# Nanobody swaps against an ESAT-6-like protein

The target, an ESAT-6-like protein from an unclassified Butyrivibrio: MADVNIQVDVKKLRALAESVDKVQTELRESCYSAKGQIDSLKNIWTGEAANTYQTSFQKLMDECNEALTTMGKMVNSLYDSADRYDQVAKDLKNSKDIPKLPTNVFS

The starting nanobody, numbered sequentially along its chain: EVQLVESGGGLVQPGGSLRLSCAASGGTSGYYAMGWFRQAPGKEREFVAAIPRYSIYGAYADSVKGRFTISADNSKNTAYLQMNSLKPEDTAVYYCAKSRDDYTADWGQGTLVTVSS

Here is the predicted structure of the unmutated complex.
Amino acid sequence: MADVNIQVDVKKLRALAESVDKVQTELRESCYSAKGQIDSLKNIWTGEAANTYQTSFQKLMDECNEALTTMGKMVNSLYDSADRYDQVAKDLKNSKDIPKLPTNVFS
Amino acid sequence: EVQLVESGGGLVQPGGSLRLSCAASGGTSGYYAMGWFRQAPGKEREFVAAIPRYSIYGAYADSVKGRFTISADNSKNTAYLQMNSLKPEDTAVYYCAKSRDDYTADWGQGTLVTVSS
């Protein structure tokens, strides 16, 4: 097995993270707006046909949220990788023993 | 370096509503969660609600589901907690928190919410 020197351009890695971050943010706001509009339909449209469409809309919103979550995890992974090369994580380690936010429900 | 500025606390009658805001500034880029914890006198701090920055859904403690709604405006780096149908047992200091992982968080100074006649 031949080892290949892998060069990491940290500046380009951060630029990629920023680009994915921007796209994810724009997509999230669009999905959030659509969710608001779909929720408003529940207030004015009732019956069996409406229930069927509302179920389909909810499934669509859940799928959008899964994609958004994947992109968000990618952004964090890209920044974490860049930080390891730059060793800029010291401030986060100094915050140990703080109660956790229960964000794992959404991972 | 991260600063969290909370607002919106106050005195309200039972059944009333309040909206808390938490604006974050400073810190590093990336996605994180923001949320609220609360602490009533003589009690331990407890989870209220949280929303990851990347998500359109929040999570809630059972005691507030259906009454509280968490949201975020990621363009303003701000989270909101809409508190409806408030009860005396909701009286507490509400703390905003921001974290990217399970081990560390940045905390706000807290804002007092009093629900009383």

All structures and binding effects here are computed predictions, not experimental measurements.

## Trial 1: P52S

Binder P52, in CDR2, has no stable contact with the target. What happens with serine there?

Result: Predicted binding is reduced. Serine makes no lasting contact either, while binder Y31 loses its hydrogen bonds to target D21. The effect may be indirect, through loop shape.

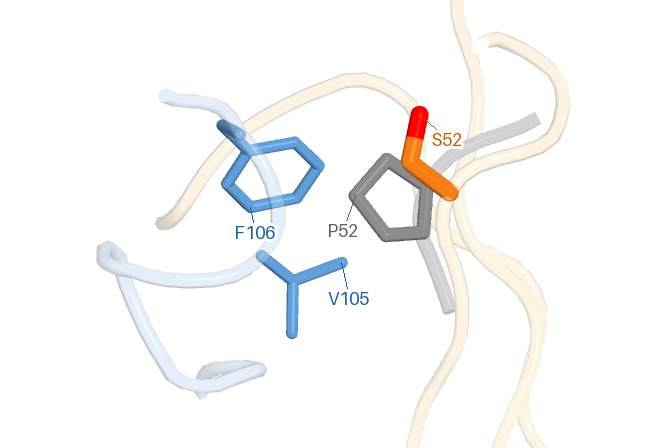
P52S near target V105 and F106, with the old side chain gray, the new one orange and target residues blue. Dashes in these pictures mark polar contacts in a single prediction; the text counts only contacts that most of the models share.

## Trial 2: P52Y

How does tyrosine fare in place of the same proline?

Result: A large predicted loss. The ring finds no steady partner, and binder Y31 again leaves target D21. Tyrosine may be too bulky here.

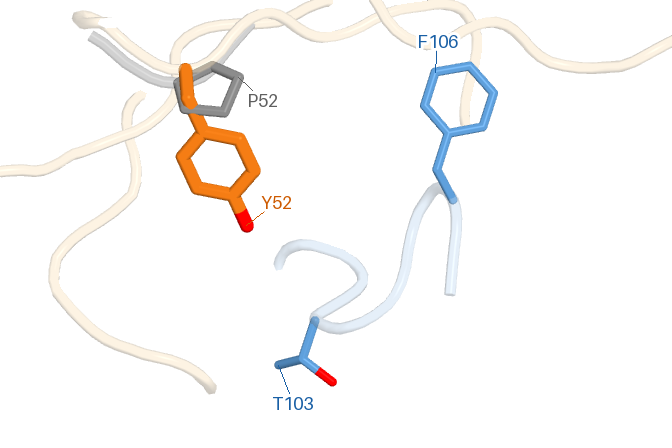
P52Y with target T103 and F106.

## Trial 3: S29R+G30P+P52I

In CDR1, S29 rests against target Y79, and G30 grazes target V75, N76 and Y79. What if both change along with P52?

Result: Predicted binding is improved, and all three swaps carry forward. R29 keeps the Y79 contact, hydrogen-bonds to N76 and forms salt bridges with target D80 and D83. P30 leans on Y79, and I52 reaches target F106. Charge pairing and nonpolar packing probably help, though no swap can be credited alone. Binder Y31 leaves target D21 here too, so that change need not be costly.

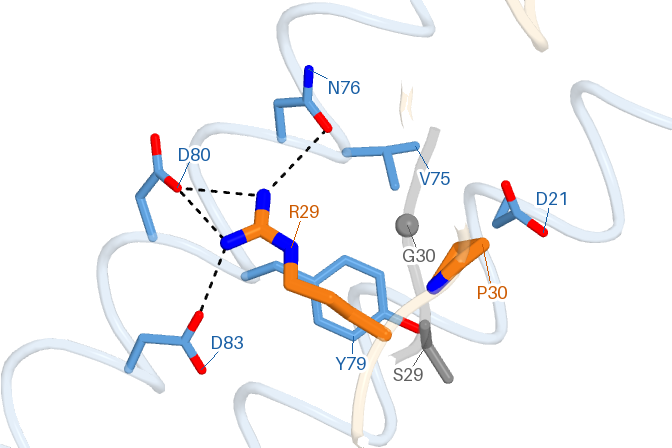
S29R and G30P with target N76, Y79, D80 and D83.

## Trial 4: R53K

R53 in CDR2 forms a salt bridge with target D21 and a backbone hydrogen bond to target R28. Can lysine stand in?

Result: It scores far below the best design so far. The salt bridge survives, but the backbone bond goes. Arginine's reach and broad charged tip may matter beyond charge alone.

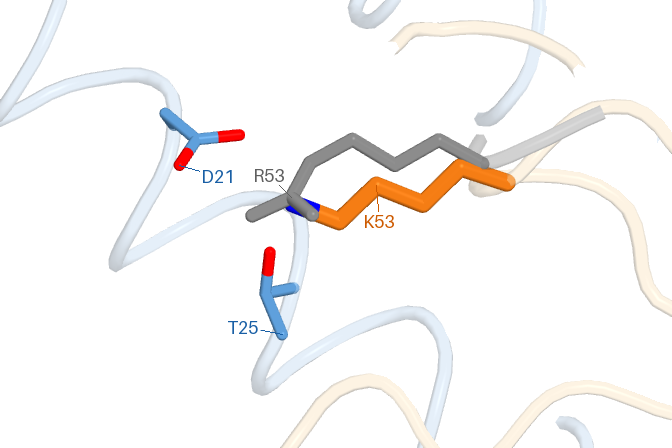
R53K with target D21 and T25.

## Trial 5: R29H+Y57F+Y103F

R29 bridges target D80 and D83. Y57 in CDR2 touches target K35 and N65 and hydrogen-bonds to Q58 and D62, while Y103 in CDR3 has no steady contact. How do these swaps fare together?

Result: Predicted binding is sharply reduced. H29 hydrogen-bonds to D83 but forms neither salt bridge, and F57, lacking a hydroxyl, loses both hydrogen bonds. Either change could contribute. F103 finds no partner.

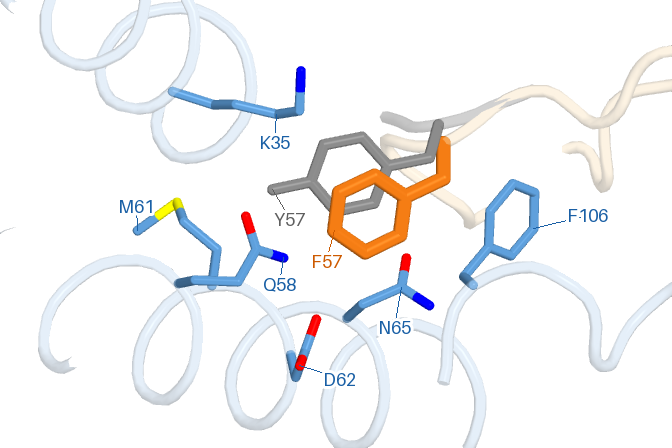
Y57F with target K35, Q58, D62 and N65, the old binder laid onto the new pose.

## Trial 6: Y103K

What does a positive charge do in place of the unengaged binder Y103?

Result: Predicted binding is essentially unchanged, and the swap is not kept. Lysine also makes no steady contact, which likely explains the tolerance.

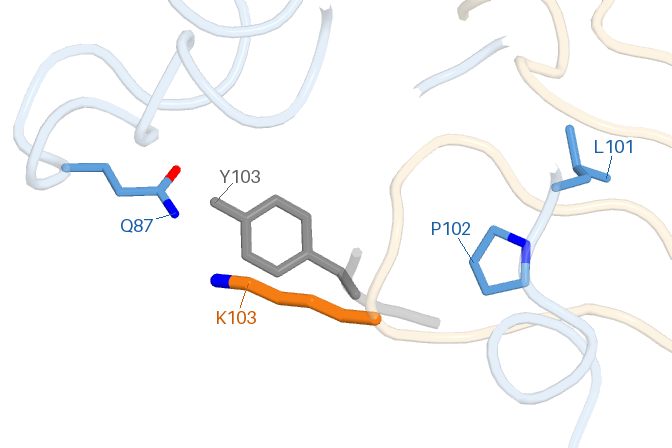
Y103K with target Q87, L101 and P102.

## Trial 7: R29T+R53Y+D101Y

Binder R29 and R53 both pair with target aspartates, while D101 in CDR3 has no stable partner. What if all three become neutral?

Result: A large predicted loss, with no reliable binding pose. Removing both arginines is a plausible cause, but the effect of D101Y cannot be separated out.

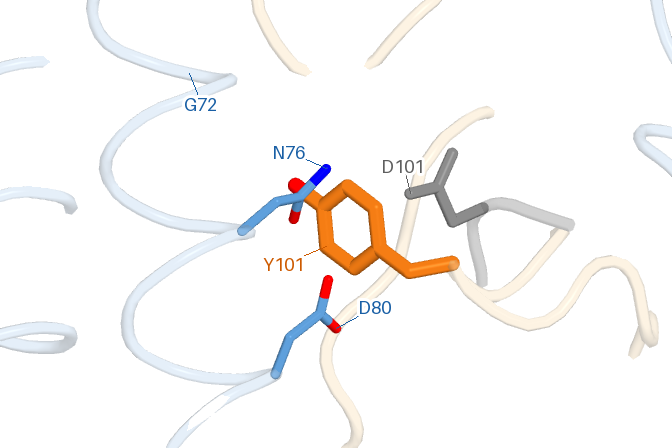
D101Y with target G72, N76 and D80, the variant laid onto the earlier pose.

## Trial 8: R29F+I52L+T104A

R29 spans target N76, Y79, D80 and D83, I52 touches target F106, and T104 in CDR3 makes no lasting contact. How do these nonpolar replacements fare?

Result: They score far below the best design so far. L52 touches target V105 and F106, and A104 meets target I98, but F29 retains only Y79. The extra packing seemingly cannot replace arginine's polar bonds.

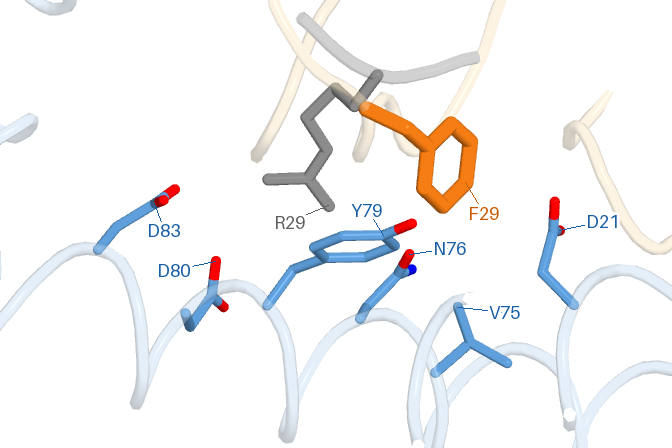
R29F with target N76, Y79, D80 and D83.

## Trial 9: Y103L

What about leucine at the still unengaged binder Y103?

Result: Predicted binding stays about level, so tyrosine remains. Leucine gains no steady contact, suggesting that this side chain matters little in the current pose.

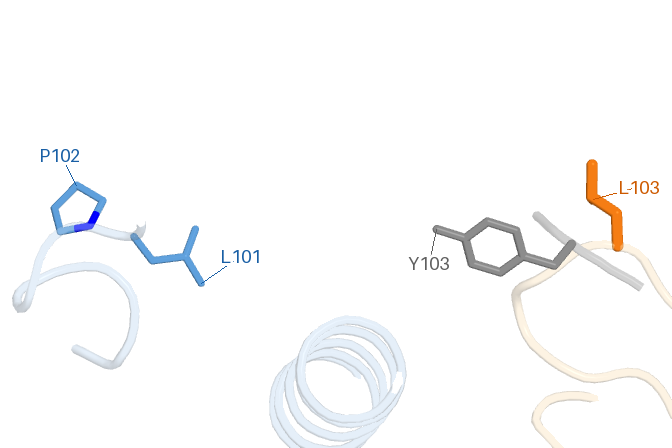
Y103L with target L101 and P102.

## Trial 10: D101W

Binder D101 has no steady hold on the target. What does tryptophan do there?

Result: A predicted gain, and the swap joins the best design so far. W101 lies against target G72, K73 and N76 and hydrogen-bonds to N76. Glycine's lack of a side chain probably leaves room on the helix for the broad ring. The pose also shifts, bringing binder Y103 against target L101 and T103.

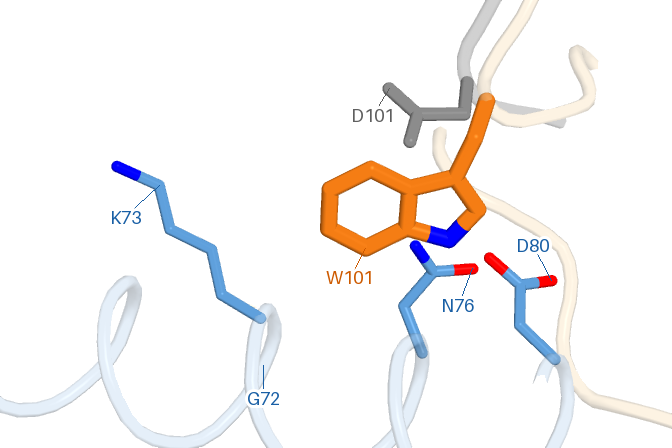
D101W with target G72, K73, N76 and D80.

## Trial 11: A50K+R53K+S55Y

In CDR2, A50 touches target F106, R53 pairs with target D21, and S55 hydrogen-bonds to target N65 and, through its backbone, R28. What follows from changing all three?

Result: Predicted binding is greatly reduced, and no dependable pose emerges. R53K was already costly alone, and larger residues at 50 and 55 may add crowding.

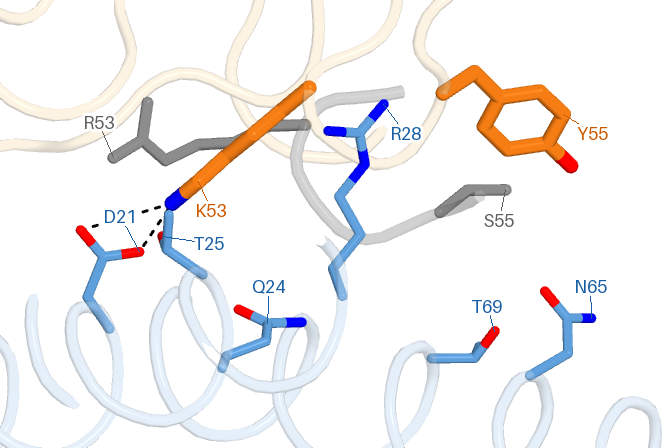
R53K and S55Y with target D21, R28 and N65.

## Trial 12: R29D+Y54V+R100E

R29 bridges target D80 and D83. Y54 in CDR2 hydrogen-bonds to target D21 and Q24 and lies against G72 and V75, while binder R100 lacks a steady partner. How does this more acidic variant fare?

Result: It scores far below the best design so far, and its placement is uncertain. D29 would likely repel the target aspartates, and valine lacks tyrosine's reach, but the swaps' shares are unknown.

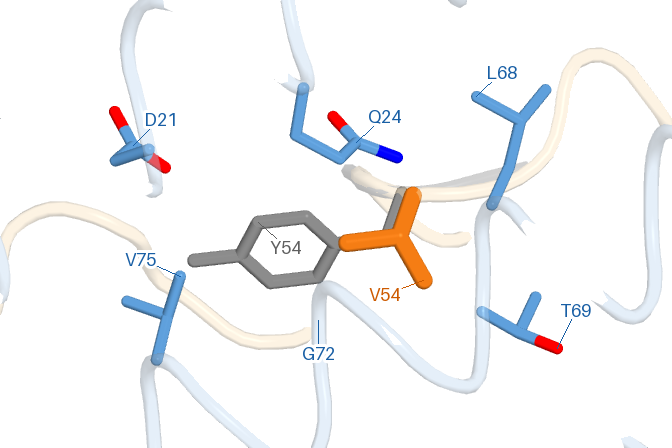
Y54V with target D21, Q24, G72 and V75, the variant laid onto the earlier pose.

## Trial 13: Y103D

Binder Y103 now touches target T103 and F106 and shares a backbone hydrogen bond with target L101. What happens with aspartate?

Result: A large predicted loss. The pose shifts, and D103 only brushes target K100. This position tolerated lysine and leucine earlier, but its ring probably became important once D101W brought it into the interface.

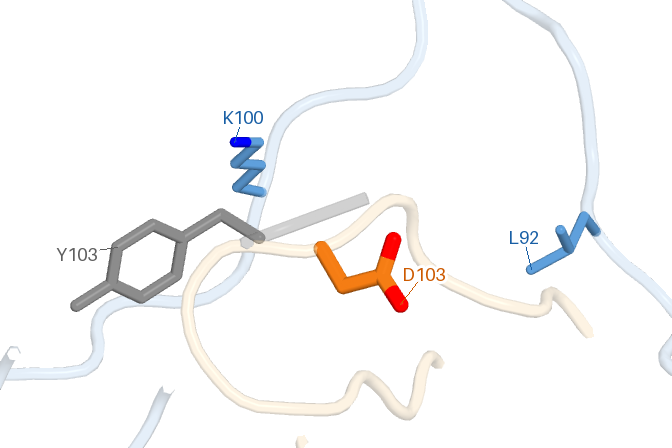
Y103D with target L92 and K100, the old binder laid onto the new pose.

## Trial 14: R53G+Y54H+S99R

Binder R53 and Y54 both bond to target D21, and S99 in CDR3 sits against target F106. What do these swaps do together?

Result: Predicted binding is much reduced, leaving no trustworthy pose. Glycine cannot form the salt bridge, histidine may fall short of D21, and arginine may crowd F106. Any of these could contribute.

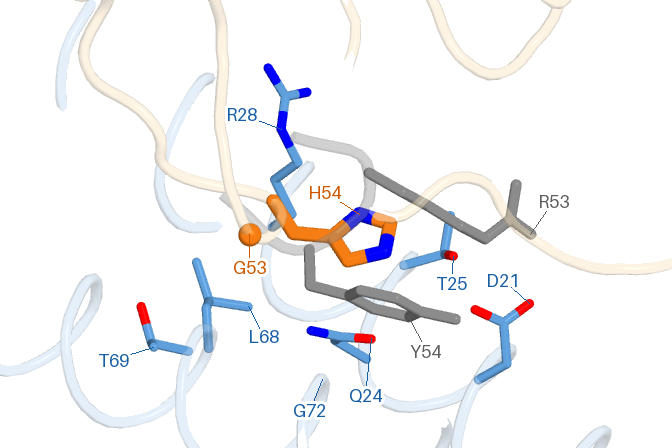
Y54H and R53G with target D21, Q24 and R28.

## Trial 15: R29H

Binder R29 contacts target N76, Y79, D80 and D83. How does histidine fare as the only swap?

Result: It scores far below the best design so far. H29 touches Y79 and hydrogen-bonds to D83, but the salt bridges and N76 bonds vanish, and binder W101 leaves target G72 and K73. Shorter and mostly neutral, histidine seems unable to span this acidic patch.

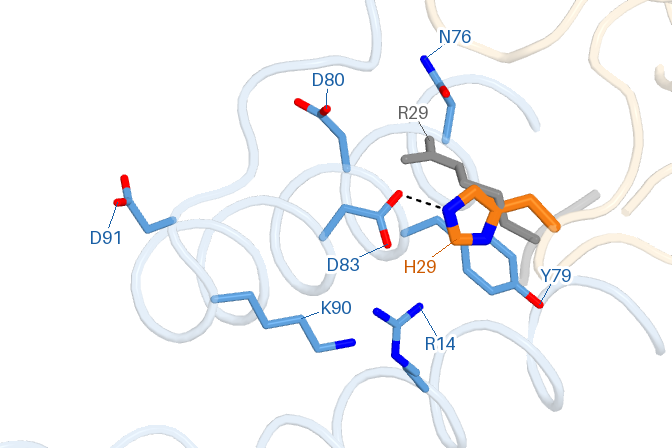
R29H with target N76, Y79, D80 and D83.

## Trial 16: A33T+I56F+Y103D

A33 in CDR1 and Y103 both touch target F106. I56 in CDR2 rests on target Y32 and N65, with a backbone hydrogen bond to N65. What comes of replacing all three?

Result: A large predicted loss. T33 adds target L101, and F56 spreads onto target R28, C31, M61, C64 and L68, yet D103 touches only target K100. Y103D was costly alone and may outweigh the added packing, so the other swaps' effects remain unclear.

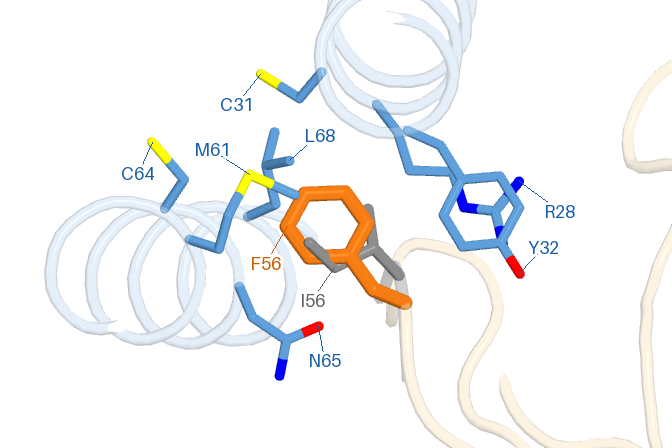
I56F with target R28, C31, Y32, M61, N65 and L68.

## Trial 17: R100Y

Binder R100, next to W101, has no stable target contact. What does tyrosine change?

Result: Predicted binding is strongly reduced. Y100 finds no partner either, but the pose shifts and binder R29 loses target N76 and Y79. R100 may contribute indirectly, through loop shape or charge.

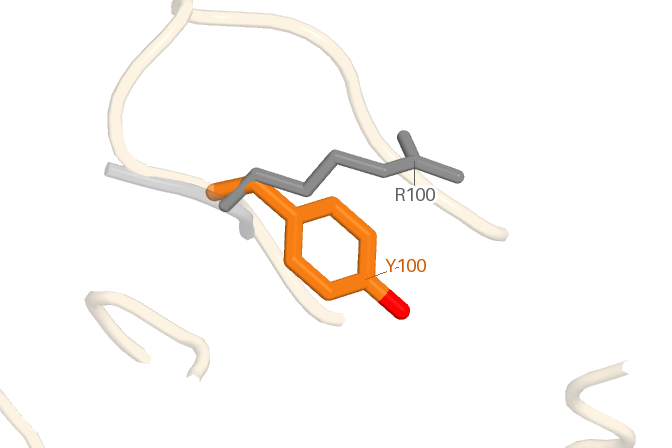
R100Y, the old binder laid onto the new pose, with no target residue close enough to draw.

## Trial 18: I56T

Binder I56 lies against target Y32 and N65. Can the smaller, polar threonine take its place?

Result: It scores far below the best design so far, with no convincing pose. Isoleucine's nonpolar bulk probably helps seat CDR2 between these two target helices.

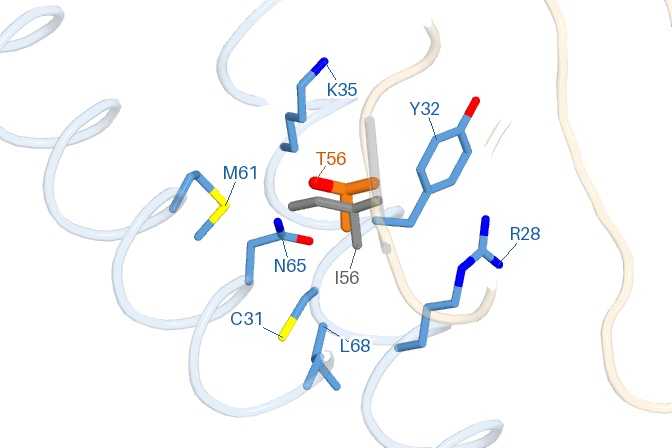
I56T with target Y32, M61 and N65, the variant laid onto the earlier pose.

## What this target wants from a binder

The overall best design carries S29R+G30P+P52I+D101W. Its predicted binding is far above that of the start, and its interface is modelled with confidence.

Its sequence: EVQLVESGGGLVQPGGSLRLSCAASGGTRPYYAMGWFRQAPGKEREFVAAIIRYSIYGAYADSVKGRFTISADNSKNTAYLQMNSLKPEDTAVYYCAKSRWDYTADWGQGTLVTVSS

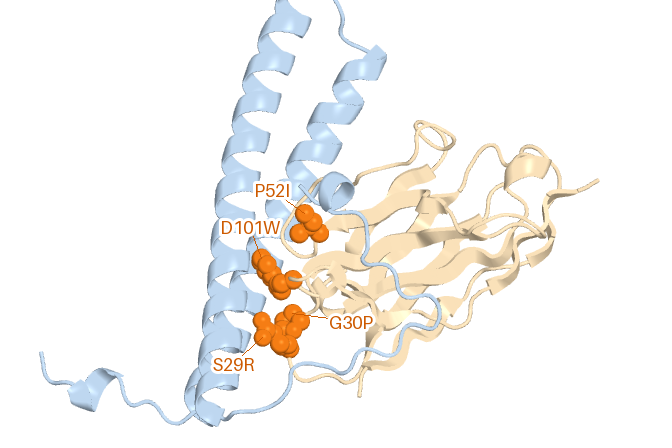
The final complex, with the target pale blue, the binder pale orange and side chains that differ from the start as orange spheres.

The predictions favor arginines facing two acidic sites: binder R29 at target D80 and D83, and binder R53 at target D21. They also favor tryptophan at binder 101, over target G72, K73 and N76, and isoleucine at binder 56, against target Y32 and N65. Binder Y54 and Y57 combine ring packing with hydrogen bonds, though neither was tested alone.

Near the target's C terminus, the models favor nonpolar contact: binder A33, A50, I52 and Y103 gather around target F106, while framework F37, F47 and W107 meet target L101 and V105.

The predictions argue against histidine at binder 29, lysine at 53, serine or tyrosine at 52, threonine at 56, tyrosine at 100 and aspartate at 103. Even a residue without direct contacts can affect predicted binding, and a tolerant position may become sensitive once the pose shifts.